Mutating a nanobody against a sugar fermentation stimulation protein homolog

A binder at this site had to satisfy a chemically mixed surface. Nonpolar side chains from helices and strands lay near aspartates and accessible backbone groups, and covering a polar group usually costs energy unless a new partner replaces the water it loses. The target was a sugar fermentation stimulation protein homolog from Bacillota, possibly a single domain of it, and the binder was a 113-residue nanobody.

Target sequence: MPKAEIIYNDTVPAVFICRINRFTAEVEIDGKRDMVHVKNTGRLGELLLPGASVTLQKAKGSSLGSDRGSGCESDHGSSNDSDRNPKTSRKTAYDLISVYKPGLEWVNIDSLAPNALMKQYLQNSGFYDIVQAEHTYGDSRFDFYMKRGSQRFLTEVKGCTLAWDLERGIGLFPDAPTERGVKHLKELAKASREGYLCTIAFVIQMNGIHLVFPNDQTQPEFRAALEEAVAAGVNVTCLSCQVDRDKIKIVGCIDDTDRYVRR

Starting nanobody: QVQLQESGGGLVQPGGSLRLSCAASGTDISRNAMGWYRQAPGKERELVASILVPFGPAYAESVEGRFTISRDNVKNTLYLQMNSLKPEDTAMYYCRDFRSGSWGQGTQVTVSS

The two are predicted to dock like this:
Amino acid sequence: MPKAEIIYNDTVPAVFICRINRFTAEVEIDGKRDMVHVKNTGRLGELLLPGASVTLQKAKGSSLGSDRGSGCESDHGSSNDSDRNPKTSRKTAYDLISVYKPGLEWVNIDSLAPNALMKQYLQNSGFYDIVQAEHTYGDSRFDFYMKRGSQRFLTEVKGCTLAWDLERGIGLFPDAPTERGVKHLKELAKASREGYLCTIAFVIQMNGIHLVFPNDQTQPEFRAALEEAVAAGVNVTCLSCQVDRDKIKIVGCIDDTDRYVRR
Amino acid sequence: QVQLQESGGGLVQPGGSLRLSCAASGTDISRNAMGWYRQAPGKERELVASILVPFGPAYAESVEGRFTISRDNVKNTLYLQMNSLKPEDTAMYYCRDFRSGSWGQGTQVTVSS
């Protein structure tokens, strides 16, 4: 198994109070309230609950120690909030990277972790002549391109933080409707028909989950696009992780393509 | 229809070698994830080696460094080279095409002194 692991340095424990908007939350660190950056713009309504234990990482290059804006208002990911912060300068000293959920223990919510883990996995495999992140293919941008001899590969990575069936170890994707996810599958199908060896890979940011099913209640179009992509030759993989408050590593890999083959 | 036919099993002494073959039809193995499984009497079928897309070859801990999975895309055939065989390698060996979920009928490997 190639090594693929993220260890988060300079971490501190905290208690989640509320989510202010897509980018920020209020937490309590040693009894004192502070504003932190949420390193995942998803709703995460099942995870980010008042009182939850969370892990923060000290942000690099912060220009401010804290943001005094407070108030636990509105719905998760409220449409009333500005989803586009007006500044690039950092307002918070910390990033929220993981949350404790009973039944799962620690869940990693760093939206950059899936691609970072995949990059390490592909590079440390020693299998490819070339590994290139963020590859442009026509009008599309895929997470990874690889080459081995005459074989060319394209891989799209999706992180999974939504558990569904803890006994069977099944998660769901997506947690909310996503036009980009459907578009990525259509683009993989096109590339597969043009001779690329294509894969959609789910990186599971939770303990004890090893399969990811389409979330039909949220977006039946995702399953339809996935089935069409598989019919075009796209492969489906699920990467299971071991997750702690300040660490995530890939520990398993399952090919799940046959679930989506029409019979 | 996908069909997988294993061959190359047999009786071998400890420390010996065998090469298993899996001839495929109805599928293009150069584009699919493929695997070798084994099942000893009274045990569950276990994955021994695989070639996953995009991850390449992977091996069970028990066979790492002794077994090598490969394929011949022209012959549409998957191979398992087994070196330094041990009595605990005795099992029925099966080829699997992960895209279709199809299994071969198996080939017996017996390692006995």

Every structure and binding outcome here was predicted by computation, with no measured affinities behind them. Residues are numbered sequentially along each chain, not by an antibody scheme, and all mutations were made in the nanobody.

Design 1. F55Y added a hydroxyl to a CDR2 phenylalanine that nestled among target residues M118, Y121, L122, T237, L239 and C253. In silico, affinity fell far below that of the starting design, which was kept. The variant had no reliable docked structure. A plausible explanation is that the hydroxyl found no partner in this largely nonpolar pocket.

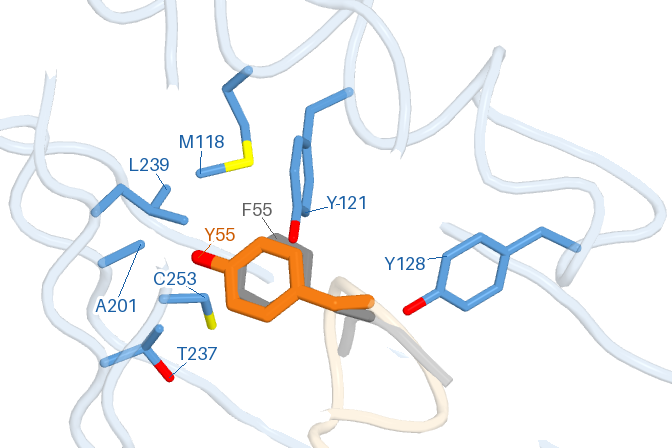
F55Y beside target M118, Y121, L239 and C253, with the old side chain gray, the new one orange and target residues blue. Throughout, dashed lines are the polar contacts of just the one model drawn; the text follows the consensus of the predictions, so the two can differ.

Design 2. G56P/G101F replaced two glycines, one in CDR2 grazing target F127 and Y128, the other in CDR3 grazing target D258. The pair was predicted to impair binding severely and was dropped. No convincing complex emerged. Glycine allows backbone angles that other residues resist, so either substitution could have distorted its loop.

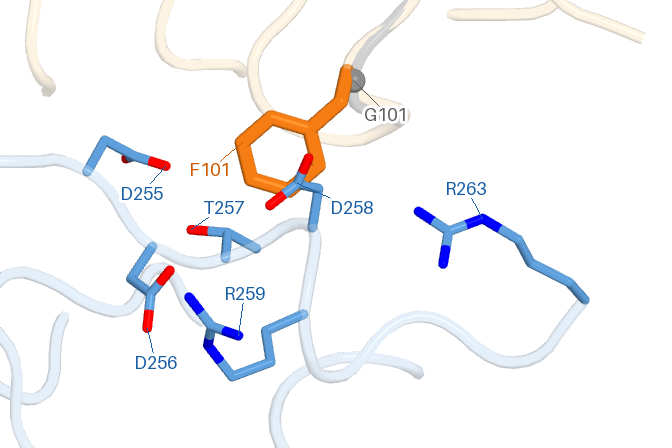
G101F overlaid on the earlier pose, near target D255, D258 and R263.

Design 3. R31I changed a CDR1 arginine that hydrogen-bonded to the backbone of target S192, G195 and Y196, bonded to the S192 side chain and rested against L197. The modelled hold on the target became much looser, so arginine stayed. The binding mode was uncertain, probably because isoleucine has neither arginine's reach nor its hydrogen-bond donors.

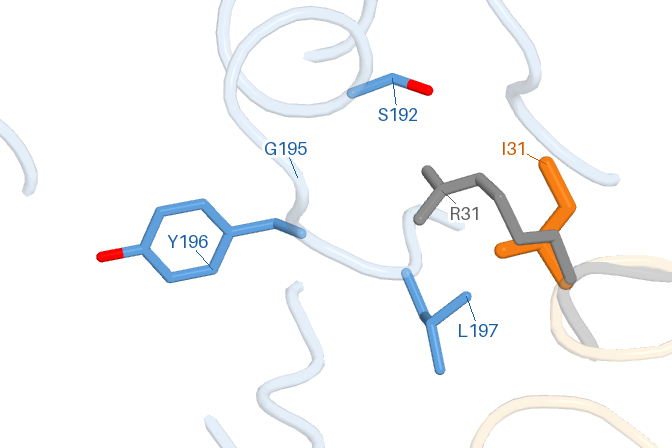
R31I overlaid on the earlier pose, with target S192, G195, Y196 and L197.

Design 4. N32Y/F55N enlarged a CDR1 residue that only brushed target N235 and put a small amide in place of the ring in the M118 and L122 pocket. Computed affinity declined sharply, and the starting design remained the best so far. No trustworthy pose was found. Loss of the buried ring was a likely cause, although the tyrosine may have contributed.

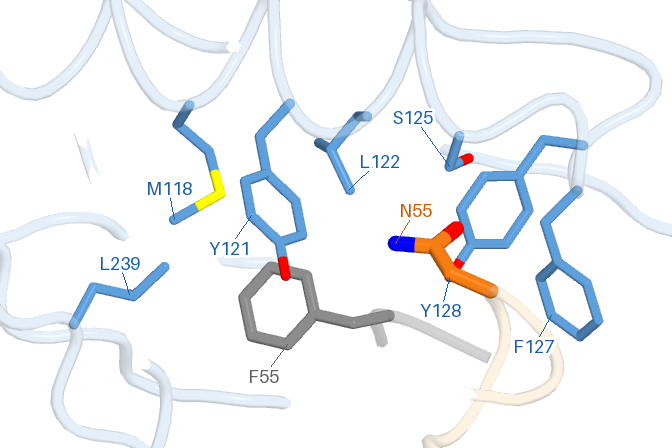
F55N overlaid on the earlier pose, among target M118, Y121, L122 and L239.

Design 5. V53I/S100Y altered a CDR2 valine that lay against target F153 and N235, with a backbone hydrogen bond to T199, and a CDR3 serine that skimmed target D258 and R263. Together they were predicted to improve binding, making this the best design so far. I53 kept the valine's contacts, while Y100 leaned on target V261 and made a backbone hydrogen bond to R263. Larger side chains may have covered more nonpolar surface, but neither mutation was tested alone.

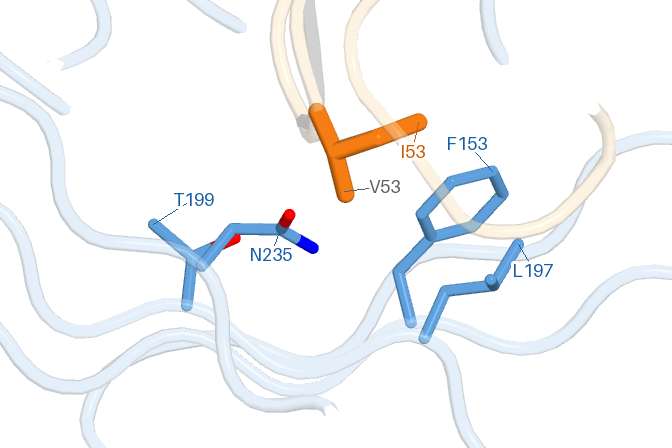
V53I with target F153, L197, T199 and N235.

Design 6. A33V/I53V enlarged the CDR1 alanine lying against target D255 and reversed the change at 53, where isoleucine met target F153, N235 and T199. The predicted grip was much looser, and both mutations were discarded. V33 still touched D255, while V53 lost N235 and added a backbone hydrogen bond to target T237. Nanobody S30 and P54 also picked up contacts. A branched, nonpolar group may have crowded the aspartate, but its effect could not be separated from the reversal.

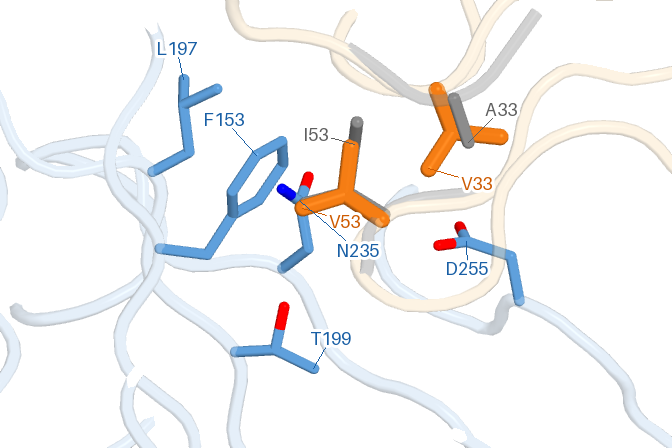
A33V/I53V with target D255, F153, T199 and N235.

Design 7. F98Y added a hydroxyl to the CDR3 ring resting on target D255. In silico, affinity was on par with the best design so far, which kept its phenylalanine. Y98 rested on the same aspartate and gained no hydrogen bond, suggesting that the ring did the work and the hydroxyl was simply tolerated.

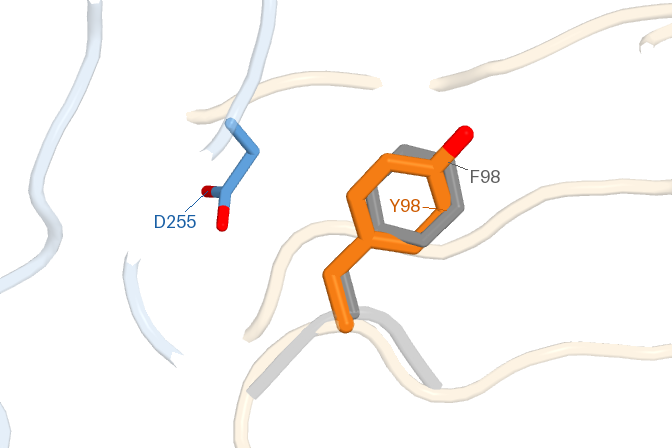
F98Y next to target D255.

Design 8. G56P/R99F changed the glycine at the edge of target F127 along with a CDR3 arginine. R99 hydrogen-bonded to the backbone of target V230, G233 and V234 and to N235, and lay against G233 and T257. The combination was expected to damage binding badly and was set aside. It yielded no dependable complex. Phenylalanine could not supply the arginine's side-chain hydrogen bonds, but G56P had also been present in design 2 and might have been enough on its own.

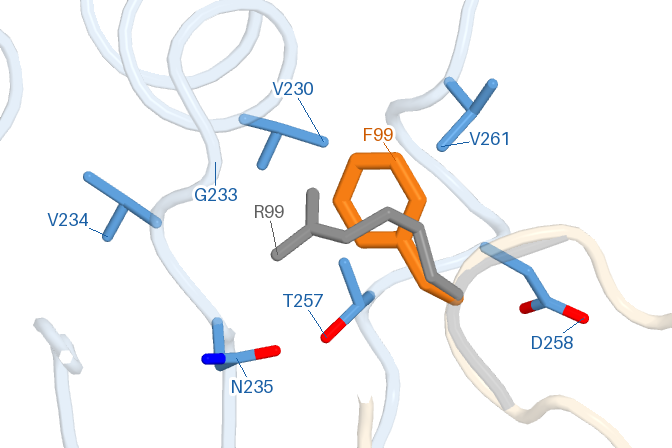
R99F overlaid on the earlier pose, near target V230, G233, V234 and N235.

Design 9. L52P substituted proline for the CDR2 leucine in contact with target C253. The computed hold loosened greatly, and leucine was retained. P52 still reached C253, and nanobody P54 took over target F153 from I53. Such modest shifts did not explain the size of the loss, though proline may have strained the backbone leading into the loop.

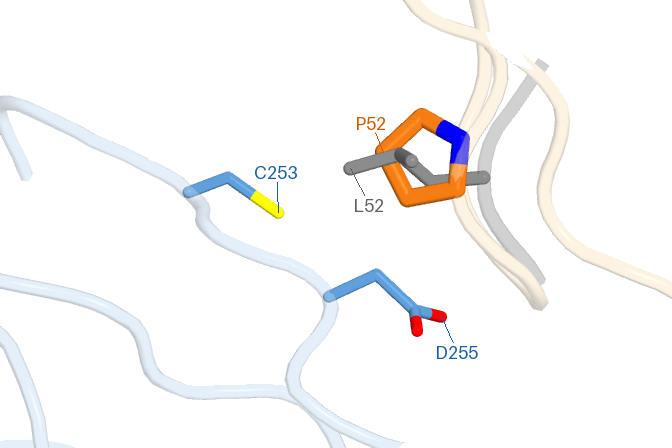
L52P with target C253 and D255.

Design 10. P54T/G56W reworked the tip of CDR2, where the proline lay against target M146 and T199 with a backbone hydrogen bond to Y128, and the glycine just reached target F127. Predicted affinity dropped far below the best design so far, so neither mutation was kept. The nanobody could not be placed with confidence. Exchanging a rigid proline and a flexible glycine together may have undone the turn that presented F55.

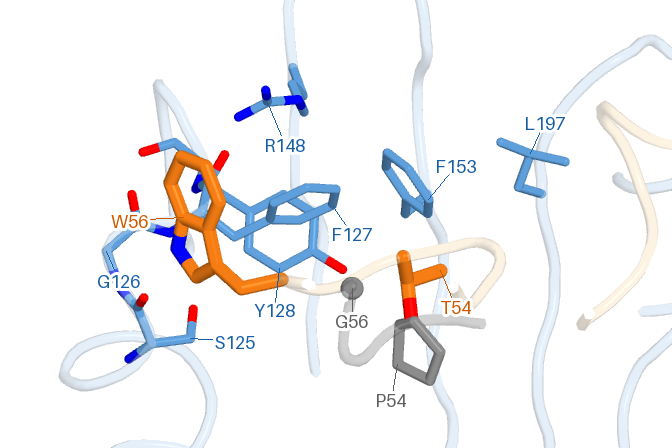
P54T/G56W overlaid on the earlier pose, near target F127, Y128 and F153.

Design 11. L52N swapped the leucine against target C253 for a polar residue of similar size. It was predicted to impair binding, less severely than proline had, and was rejected. N52 only grazed target C253 and D255, although nanobody I53 gained a backbone hydrogen bond to target T237. The amide was probably a poor substitute for leucine's nonpolar contact.

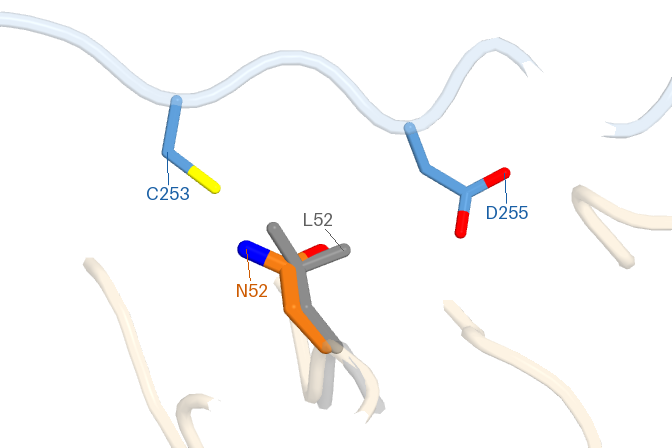
L52N with target C253 and D255.

Design 12. S30A removed the hydroxyl from a CDR1 serine in slight contact with target Q151 and L197. The modelled grip was neither tighter nor looser, and serine stayed. A30 made the same marginal contacts, and nanobody P54 gained one with target F153. The hydroxyl apparently contributed little at this rim position.

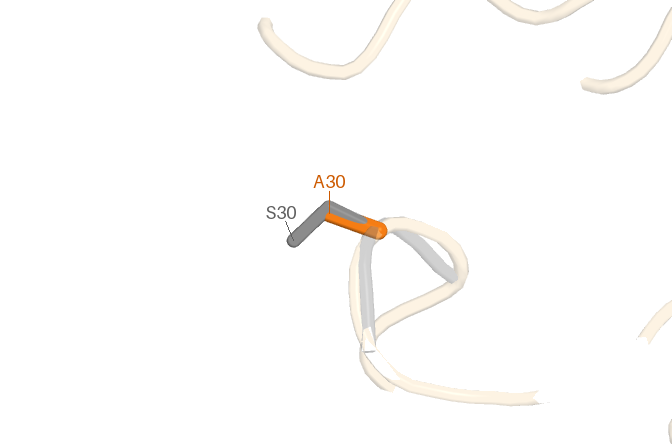
S30A, with no target residue close enough to be drawn.

Design 13. R31E reversed the charge of the arginine that bonded to target S192, G195 and Y196, lay along L197 and now also made a backbone hydrogen bond to N235. In silico, affinity declined steeply, leaving the best design so far unchanged. No credible binding mode remained. Backbone carbonyls need donors, and a carboxylate would be expected to repel them.

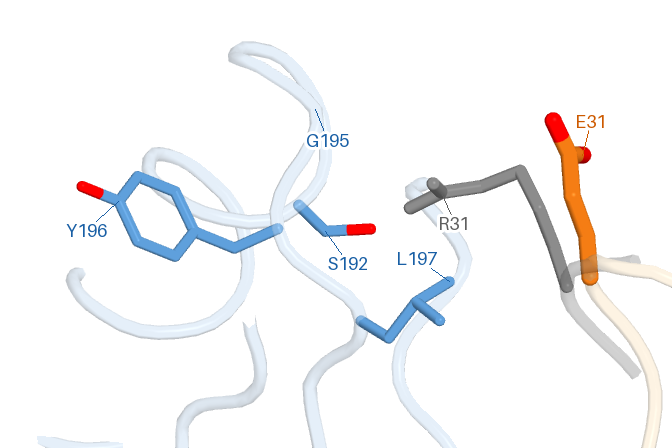
R31E overlaid on the earlier pose, with target S192, G195, Y196 and L197.

Design 14. L52I/F55W reshaped the leucine beside target C253 and enlarged the ring in the pocket lined by target M118, Y121, L122 and L239. The pair was predicted to weaken binding and was not adopted. I52 touched target C253 and D255, while W55 kept the phenylalanine's contacts, reached target A201 and hydrogen-bonded to T237. The pocket could therefore admit a larger ring in the model, but the added contacts did not account for the decline, which could have come from either mutation.

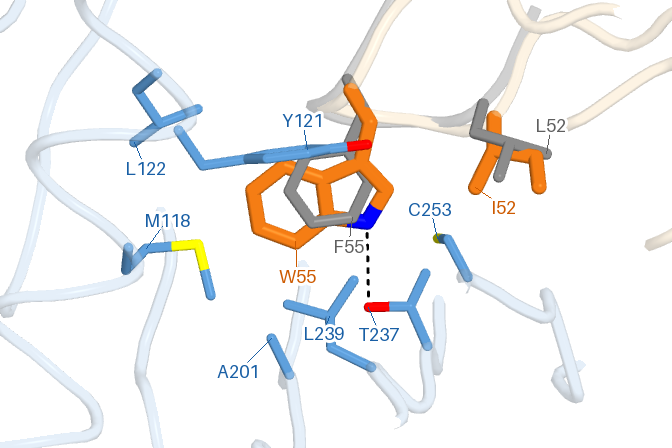
L52I/F55W with target M118, Y121, A201, T237 and C253.

Design 15. A33S added a hydroxyl to the alanine against target D255. The predicted hold became tighter, and this became the best design so far. S33 kept the contact and formed a hydrogen bond to D255. Meanwhile, target F153 passed from nanobody I53 to P54, and I53 lost its backbone bond to target T199. The new bond was the likeliest source of the gain, since serine offered the carboxylate a donor with little added bulk, unlike the valine of design 6.

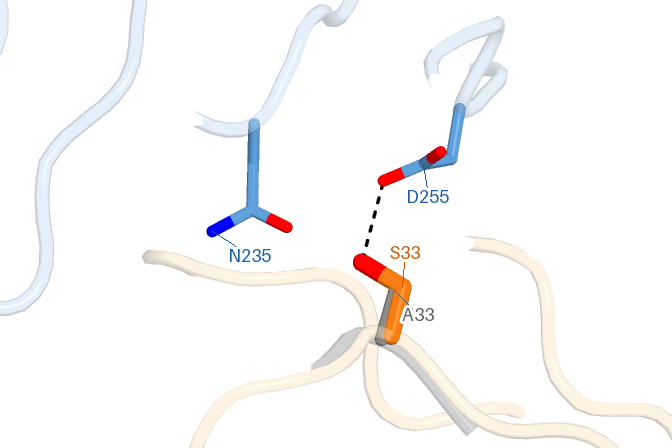
A33S with target N235 and D255.

Design 16. F98K put lysine in place of the ring that lay on target D255, at a position whose backbone hydrogen-bonded to that of target D258. Computed affinity fell a long way, so phenylalanine remained. K98 scarcely reached either aspartate and made no salt bridge. Nanobody L52 also lost contact with target I254, and P54 with F153. Given that tyrosine had been tolerated, a broad ring seemed to matter more here than a complementary charge.

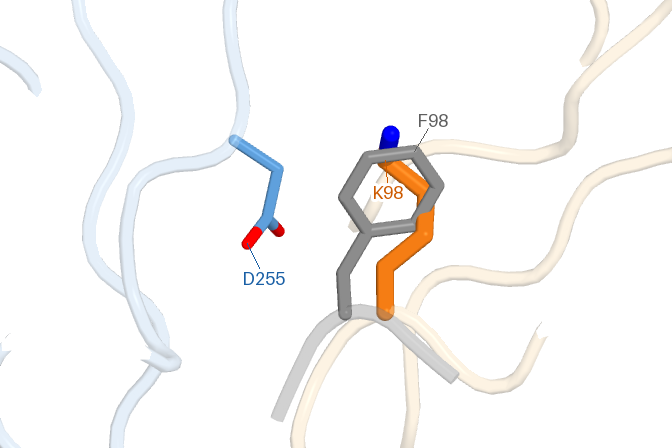
F98K next to target D255.

Design 17. R31L/F98H replaced both the arginine bonded to the backbone of target S192, G195 and Y196 and the phenylalanine against target D255. The pair was predicted to impair binding heavily and was not carried forward. L31 held on to target L197 but lost the hydrogen bonds, while H98 stayed on D255 without the backbone bond to D258. Contacts around S30 and CDR2 of the nanobody also shifted. The arginine's loss was a likely cause, as in designs 3 and 13, but histidine's share was unknown.

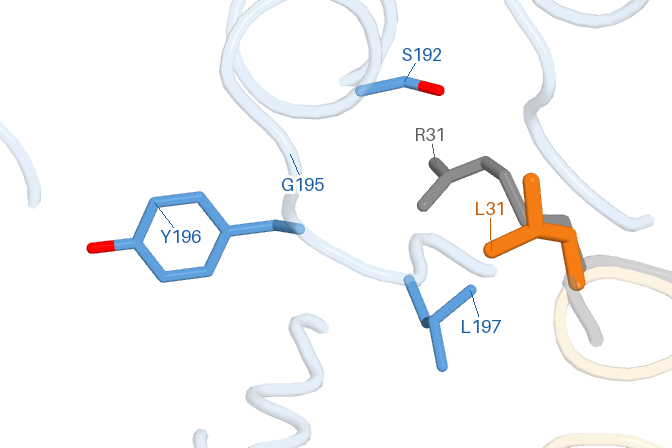
R31L with target S192, G195, Y196 and L197.

The best design overall was design 15, carrying A33S/V53I/S100Y. It had a confidently modelled interface and was predicted to bind far better than the starting nanobody.

Final nanobody: QVQLQESGGGLVQPGGSLRLSCAASGTDISRNSMGWYRQAPGKERELVASILIPFGPAYAESVEGRFTISRDNVKNTLYLQMNSLKPEDTAMYYCRDFRYGSWGQGTQVTVSS

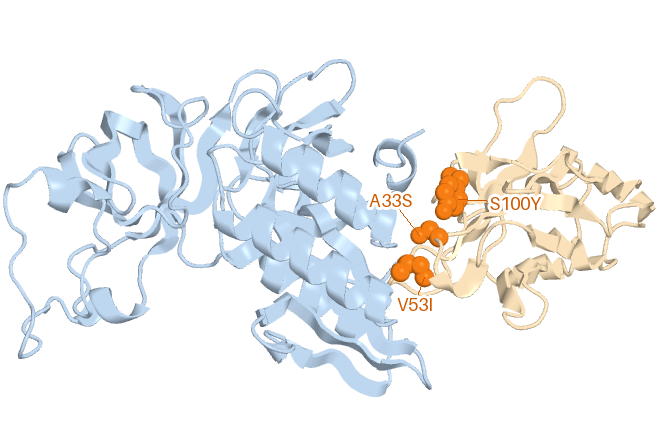
The whole final complex, with the target pale blue, the nanobody pale orange and the side chains that differ from the start as orange spheres.

The predictions favored a nonpolar CDR2 flanked by hydrogen-bonding arginines. Nanobody F55 filled the pocket formed by target M118, Y121, L122, T237, L239 and C253, supported by L52 against target C253 and I254 and by P54 against target M146, F153 and T199. R31 supplied donors to the target backbone around G195, and R99 did the same around G233, though it was never mutated alone. Nanobody R96 formed a salt bridge with target D258 and P57 lay against target F127, but neither was tested.

Around target D255, the predictions favored a small hydrogen-bond donor at nanobody position 33 and phenylalanine or tyrosine at 98. I53 and Y100 were favored as a pair, while position 30 accepted serine or alanine. They argued against replacing R31, adding a hydroxyl to F55, putting proline or asparagine at 52, or trading the ring at 98 for lysine. Every design that replaced G56 also fared badly, although always alongside another mutation.